What is the target? It is a CARD domain-containing protein from Cyprinidae, the carp family, and the sequence here may be only one domain of it. CARD domains are small helical modules that typically work by binding one another.

Target sequence: NFEKFGSKTVLKLKQSVILVIRVKMVMPIVDELRSGGMLEWEPYCKIRAADTNQKKMRELYEVLHSGGDKVKSAFYSQLEMQEPCLFRDLGKAP

Where does the binder sit? The binder is a nanobody, numbered here sequentially along its chain. Its CDR1 and CDR2 lie mostly against a target helix running from D69 to M81, which offers both charges (D69, K70, K72, E80) and less polar surface (A74, Y76, M81). Its CDR3 runs beside the target's N-terminal segment, around S7 to K14.

Starting nanobody: DVQLVESGGGVVQPGGSLRLSCVASGYIFKFDPLGWYRQAPGKEREKVAHIVDERYALYADSAKGRFTISRDESKNTVYLQMNSLRPEDTAAYYCRAIIVREEVIYWGQGTLVTVSS

Predicted complex (target, then binder):
């Protein structure tokens, strides 16, 4: 068997504790999701009203878990844009 | 498994244009992000653009206004139209897919773009 170059990296995006603790740019991500039509007004307001980044992330995480694949994909895209070092760390091989 | 095959790279003059294509084989859900990254000699790999669907595309600052990403879901293909090319755009360009449900990233083998003055 001949194997060409190309790589596969396992992501650990479902580790909610790491996301809750380490995401610093929560509102920039949430604002872009809202602007992009991925987040409805009521959940947006609920996230904005939470008084710590950790609480904001917990609220956002619940929206992501109950949401469809499109909102999850948009979140991963925004996480990479806003928190590139964190995203890279999450994508390192196990 | 998913395979990504890039094409469209080559040598062009400054100010020229190229269109990169990336055909994905295997299972890709239509909202799984597809994108383009590049790596110039001696530099770290950097994002150029990626797309979730026709209404949700993100660009690096270096690409805005000159590059356009699009996808054709019927052909499982993502495109990068590169206009007004500059020597600093010289790099290997890699297609990338995030398969959200599997929590896996796949990379293509790359296609070389050279912009020479």
């Amino acid at each position: 068997n001949f194997e060409k170059f190309g790589s596969k990296t396992v992501l650990k995006l479902k580790q909610s504790v790491i996301l809750v603790i380490r995401v610093k740019m929560v509102m920039p991500i949430v604002d872009e999701l809202r602007s992009g039509g991925m987040l409805e007004w009521e959940p947006y307001c609920k996230i904005r009203a939470a008084d710590t980044n950790q609480k904001k992330m917990r609220e956002l995480y619940e929206v992501l878990h109950s949401g469809g694949d499109k909102v999850k994909s948009a979140f991963y895209s925004q996480l990479e844009m806003q928190e590139p070092c964190l995203f890279r760390d999450l994508g390192k091989a196990p | 498994d998913v395979q990504l095959v890039e094409s469209g790279g080559g040598v062009v003059q400054p100010g020229g244009s190229l269109r990169l294509s990336c055909v994905a084989s295997g299972y890709i859900f239509k909202f799984d992000p597809l994108g383009w990254y590049r790596q110039a000699p001696g530099k770290e790999r950097e994002k150029v653009a990626h797309i979730v669907d026709e209404r949700y595309a993100l660009y690096a600052d270096s690409a805005k206004g000159r590059f356009t990403i699009s996808r054709d879901e019927s052909k499982n293909t993502v495109y990068l139209q590169m206009n007004s090319l500059r020597p600093e755009d010289t790099a290997a360009y890699y297609c990338r897919a995030i398969i959200v449900r599997e929590e896996v990233i796949y990379w293509g083998q790359g296609t070389l773009v050279t912009v020479s003055s």

How are mutants compared? Each is built on the incumbent, the best design so far, and replaces it only if predicted to be better. All of this is computation: the complexes are modelled, and binding is judged from how their interfaces score, with nothing measured.

What happens when two CDR positions of the starting nanobody become P33->H in CDR1 + H50->Y in CDR2?

This mutant is expected to hurt badly, so the starting design remains the incumbent. There, the binder's P33 packs against the target's S73, and H50 packs on S77 and hydrogen-bonds to it. With both mutations, the model finds no dependable placement, so there are no new contacts to read. The old contacts don't explain so large a drop, and the pair doesn't show which mutation matters.

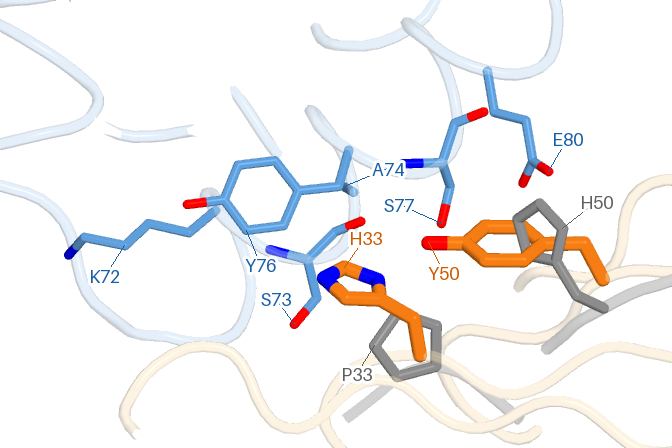
P33->H and H50->Y, with the old side chains gray, the new ones orange and target residues including S73, S77 and E80 blue, the mutant being laid onto the earlier design's pose. Each close-up shows one of several predicted models, with close polar atoms joined by dashes; a bond that most other predictions lack is treated as absent in the text.

What if P33->L in CDR1 is joined by I98->G in CDR3?

By the score this mutant is inferior, and neither mutation is kept. In the incumbent, P33 rests on the target's S73, while I98 makes only slight contact with L11 and F87. The mutant's pose is too uncertain to show what replaces them. Glycine has no side chain to offer those nonpolar target residues, which may contribute, but P33->L changes at the same time.

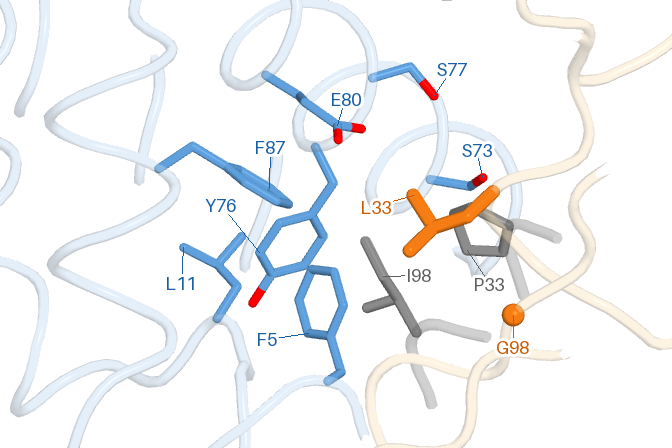
P33->L and I98->G, with target residues including L11, S73 and F87.

Does it matter which positive residue stands at position 55 of CDR2, as in R55->K?

It is expected neither to help nor to hurt noticeably, and R55 stays. The binder's R55 lies near the target's K70, a pairing of like charges, and K55 has no lasting contact with the target. Both side chains are positive, so the swap probably changes little that K70 can sense.

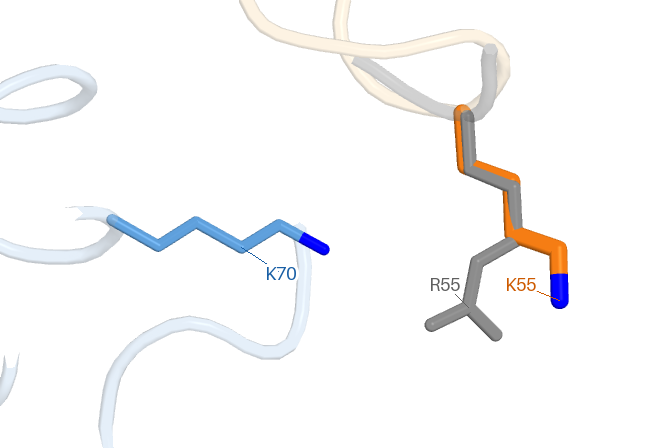
R55->K, with the target's K70.

How does the incumbent respond to P33->L in CDR1 + E103->Y in CDR3?

The pair is expected to enhance affinity, and this mutant becomes the incumbent. P33 had packed on the target's S73; L33 now packs on Y76 and S77. E103 had packed on L11 and K14 and bonded to K14's backbone. Y103 gives up that bond, keeps the backbone pairing with L11 and packs on L11, L13 and K14. Nearby, the binder's I98 now packs on Y76 and F87, though L58 loses M81. More nonpolar and aromatic surface may be the benefit, but the credit can't be divided.

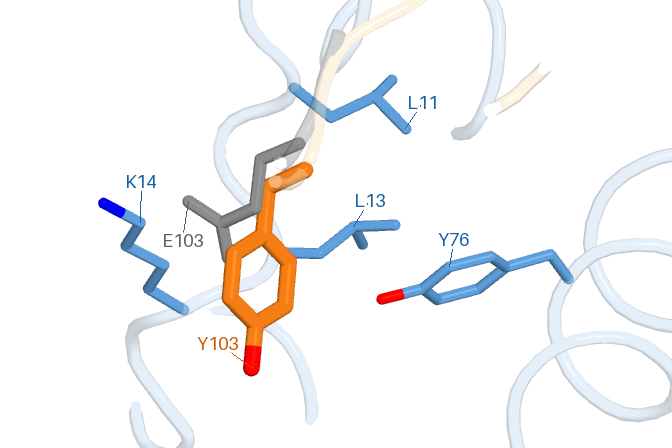
E103->Y, with the target's L11, L13, K14 and Y76.

Can the charge at position 96 of CDR3 be reversed, with R96->E?

This single mutation is expected to reduce affinity sharply, and R96 is retained. In the incumbent, R96 forms a salt bridge with the target's E80. E96 would set a negative charge against another negative charge, a likely source of repulsion. The model settles on no reliable pose for the mutant, so that clash is inferred, not seen.

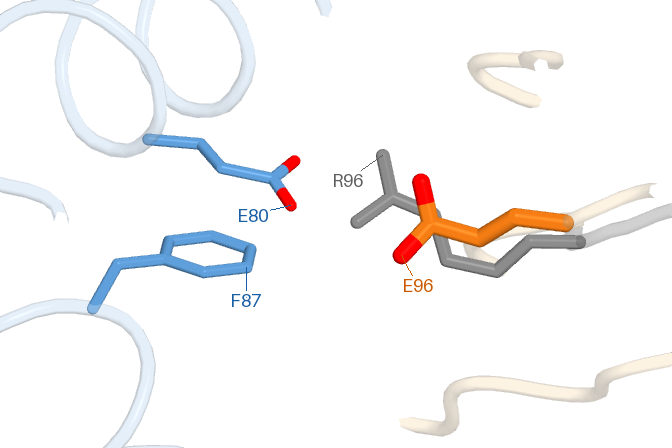
R96->E, with the target's E80 and F87.

What do D53->V + Y56->K do, both in CDR2?

Together they are expected to hurt, and the incumbent is unchanged. D53 had a salt bridge with the target's K70. V53 can't replace it, although it packs on M38, K70, S73 and A74, and the neighbouring E54 picks up a salt bridge with K70. Y56 had packed on G36, M38 and A74 and hydrogen-bonded to Q78, whereas K56 holds no stable contact. The loss of that aromatic side chain is the likelier cost, but the pair leaves this unproven.

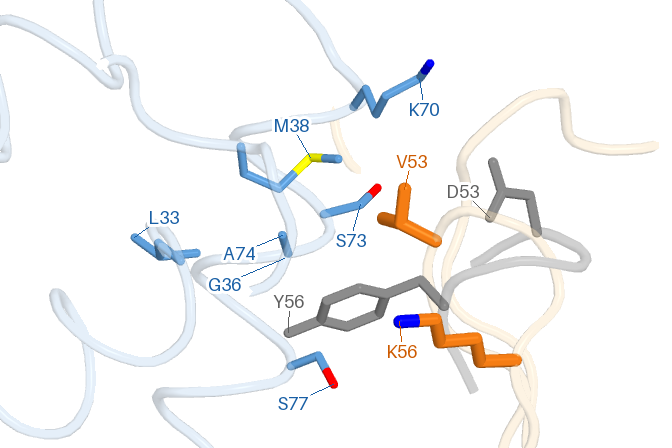
D53->V and Y56->K, with target residues including G36, M38, K70 and A74.

And if two CDR2 residues become proline, D53->P + L58->P?

The double mutant is far inferior by the score, and both original residues stay. D53 bridges to the target's K70, while L58 makes only light contact with S77, Q78 and M81. No trustworthy pose emerges with the prolines in place. Proline has no charge to offer K70, which may be part of the trouble, though L58->P could be responsible as well.

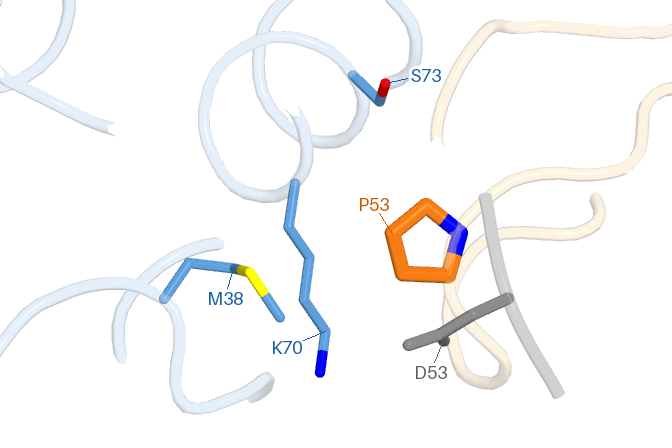
D53->P, with the target's M38, K70 and S73.

Could an aromatic residue serve at position 96 of CDR3, through R96->Y?

It is expected to hurt badly, and the incumbent keeps R96. The residue being replaced carries the salt bridge to the target's E80. Tyrosine has a ring and a hydroxyl but no positive charge, so it probably can't make up for that bridge. The modelled complex becomes uncertain, and Y96 can't be assigned any contacts.

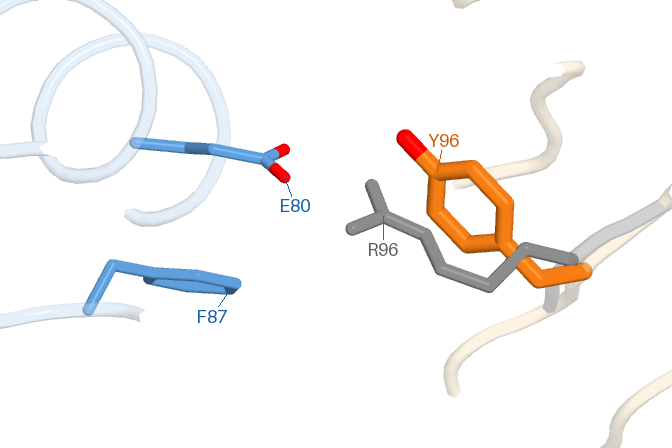
R96->Y, with the target's E80 and F87, the mutant being laid onto the earlier design's pose.

What follows from D32->N in CDR1 + Y56->L in CDR2?

This mutant is expected to reduce affinity, so neither mutation is carried forward. At position 32 little changes: D32 and N32 alike make only a faint contact with the target's S73. At position 56, tyrosine's packing on G36, M38 and A74 and its hydrogen bond to Q78 give way to leucine packing on M38 and K70. Leucine has no polar group to restore the bond, a plausible reason for the drop, though D32->N isn't ruled out.

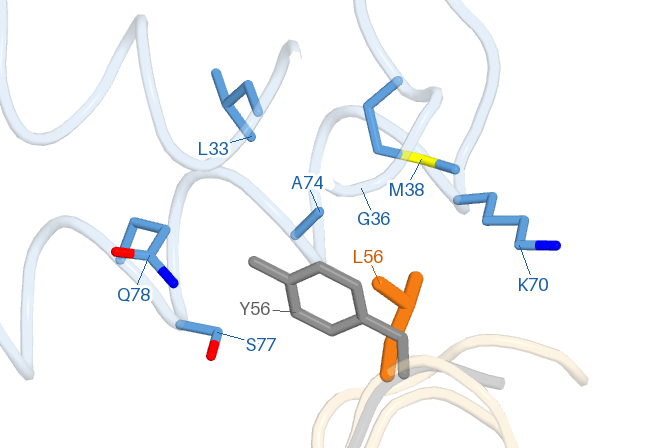
Y56->L, with target residues including G36, M38, A74 and Q78.

How does the incumbent fare with H50->Y in CDR2 + I98->L in CDR3?

By the score the mutant is superior, and it becomes the incumbent. H50 had packed on and hydrogen-bonded to the target's S77; Y50 packs on S77, E80 and M81 and hydrogen-bonds to E80. L98 keeps I98's packing on Y76 and F87 and adds L11. Elsewhere, L58 regains M81 and I105 reaches F87, while K47 stops packing on E80. The broader contact may explain the gain, but it can't be assigned to either mutation.

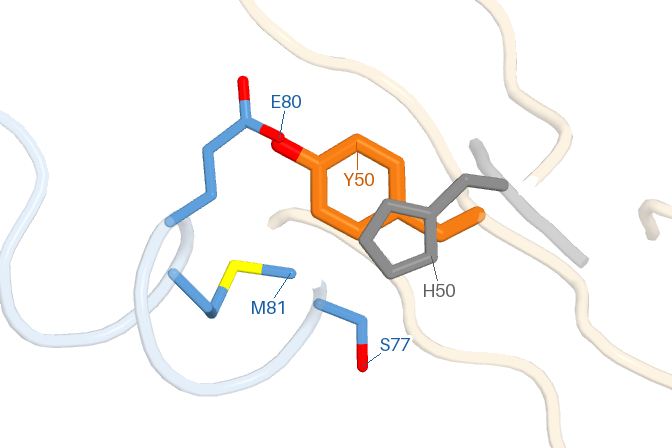
H50->Y, with the target's S77, E80 and M81.

Can CDR1 exchange an aromatic residue for an acidic one, F31->D?

The mutation is expected to help, and D31 enters the incumbent. Its listed contacts match those of F31: packing on the target's D69 and K70, and a hydrogen bond from the binder's backbone to S73. The binder's D53 also comes to pack on K70. A negative charge near K70 may be favourable, but D69 is close too, and the contacts don't settle the matter.

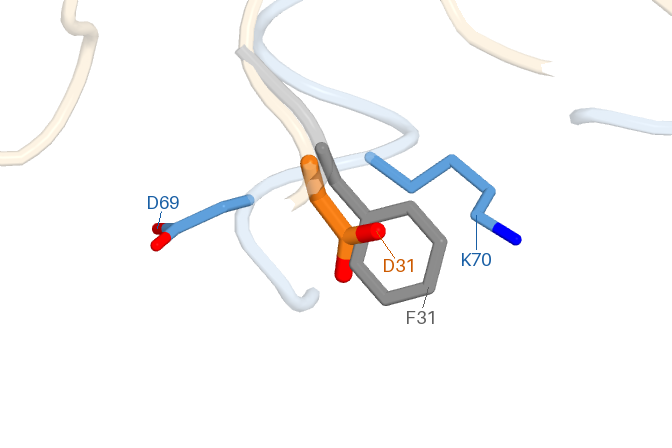
F31->D, with the target's D69 and K70.

What about D32->R in CDR1 + R96->N in CDR3?

The pair is expected to reduce affinity severely, and the incumbent stands. D32 hardly meets the target's S73, while R96 holds the salt bridge with E80. Asparagine is polar but uncharged, so losing that bridge is a reasonable suspect. With no dependable pose for the mutant, the part played by R32 remains unknown.

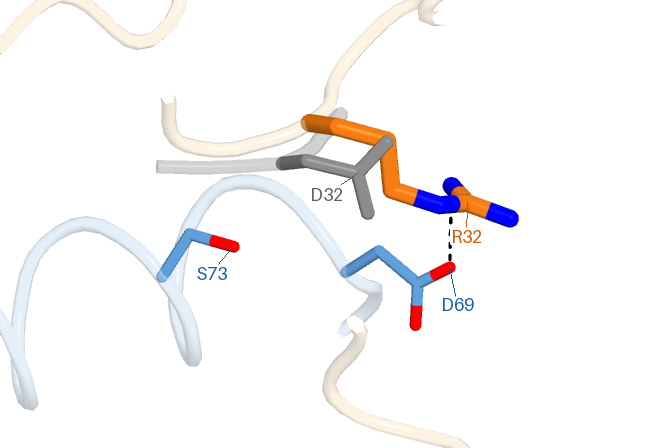
D32->R, with the target's D69 and S73.

Do D53->H in CDR2 + Y106->E in CDR3 suit the site?

They are far inferior by the score as a pair, and both are dropped. The incumbent's D53 packs on the target's K70 and forms a salt bridge with it; Y106 packs on K8. Histidine lacks aspartate's negative charge, which probably weakens the match to K70. The effect of E106 can't be separated, and the model gives no firm contacts for either new residue.

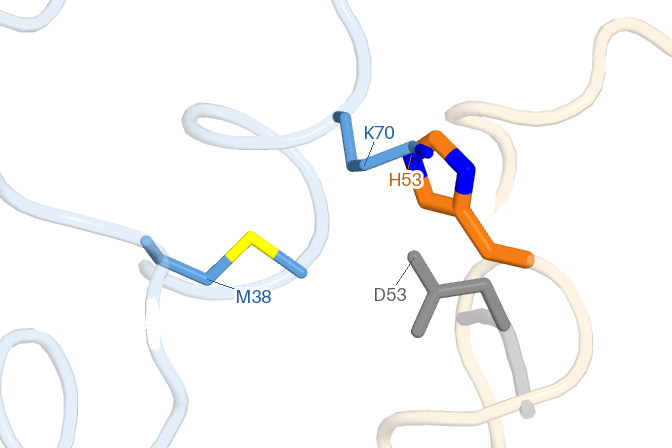
D53->H, with the target's M38 and K70, the mutant being laid onto the earlier design's pose.

What do Y50->V in CDR2 + L98->M in CDR3 change?

Together they are expected to enhance affinity, and the mutant becomes the incumbent. V50 retains only a trace of contact with the target's S77, giving up Y50's packing and its hydrogen bond to E80. Y37's bond to E80 goes too. In CDR3, L98 had packed on L11 and F87, whereas M98 packs on F5, Y76 and F87. Y56 gains S77 but loses G36, V100 gains S73, and Y103 gains Y76. The added nonpolar packing around CDR3 may outweigh the losses, though the mutations are not tested apart.

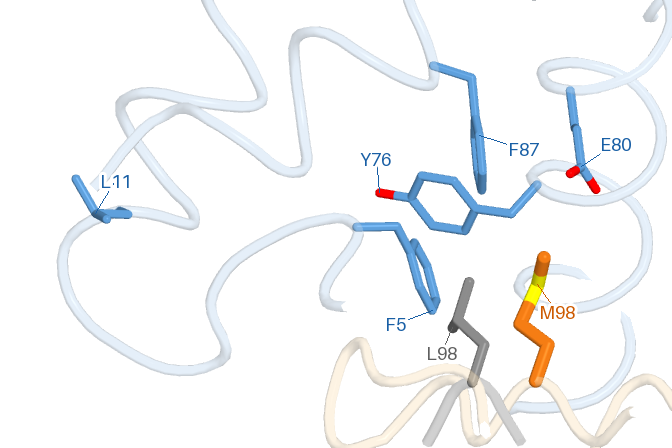
L98->M, with target residues including F5, L11, Y76 and F87.

Can the acidic residues give way in D31->N in CDR1 + D53->F in CDR2?

The double mutant is expected to hurt badly, and both aspartates stay. D31 packs on the target's D69 and K70, and D53 bridges to K70. Neither asparagine nor phenylalanine carries a negative charge, so a poorer match to K70 is the likely problem. The mutant's pose is unreliable, and the two effects can't be told apart.

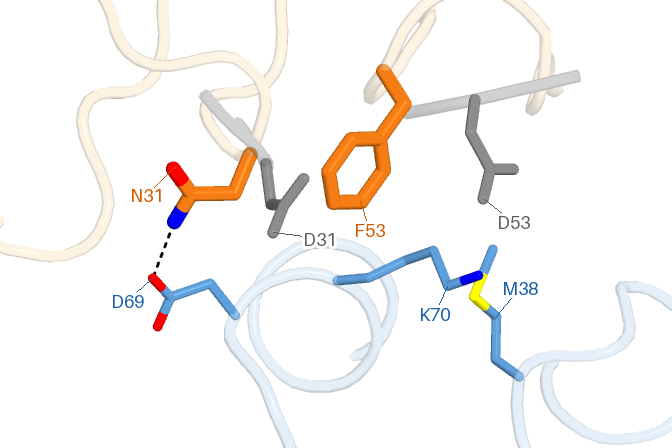
D31->N and D53->F, with the target's M38, D69 and K70.

And what of D31->Q in CDR1 + Y106->R in CDR3?

This mutant is far inferior by the score, leaving the incumbent in place. D31 sits against the target's D69 and K70, while Y106 now packs on F2. Glutamine is uncharged, and arginine replaces an aromatic ring with a positive charge beside a nonpolar residue. Either change could contribute, but no clear pose shows how.

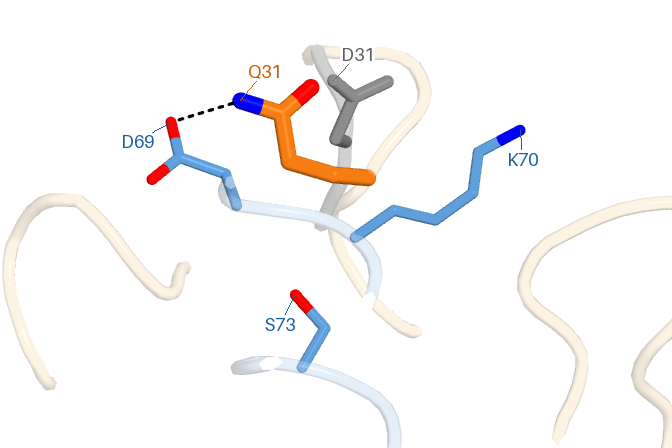
D31->Q, with the target's D69, K70 and S73.

Which design is best overall? It is the incumbent set by Y50->V + L98->M. Relative to the starting nanobody it carries F31->D, P33->L, H50->V, I98->M and E103->Y, and it is predicted to be far better.

Final nanobody: DVQLVESGGGVVQPGGSLRLSCVASGYIFKDDLLGWYRQAPGKEREKVAVIVDERYALYADSAKGRFTISRDESKNTVYLQMNSLRPEDTAAYYCRAMIVREYVIYWGQGTLVTVSS

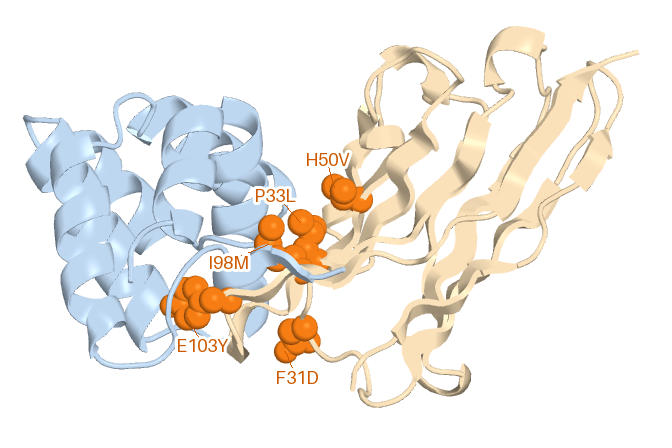
The whole final complex, with the target pale blue, the binder pale orange and the side chains that differ from the start shown as orange spheres.

What does this target want from a binder? The predictions favor a positive charge at position 96, facing the target's E80. This is the firmest lesson, because R96->E and R96->Y each fail alone. They also favor a negative charge at position 53, facing K70: valine, proline, histidine and phenylalanine all appear in losing mutants, though always with a partner. At position 31, aspartate is predicted to beat phenylalanine by itself, while asparagine and glutamine lose only in pairs.

Around these charges, the site favors aromatic and nonpolar side chains. Y56 packs on M38, A74 and S77 in the final model, and both mutants that replace it are predicted to be worse. In CDR3, M98 meets F5, Y76 and F87, and Y103 packs along F5 to K8 and on Y76. Y106 lies on F2, and charged replacements there appear only in losing pairs. Position 33 accepts leucine, but its share of the gain is unknown. Position 50 seems tolerant, since histidine, tyrosine and valine all occur in incumbents.

What is best avoided? Chiefly, losing the positive charge opposite E80. It also seems wise not to give up the negative charge near K70, the tyrosine at position 56, or the nonpolar side chain at position 98, though paired mutations leave those three less certain.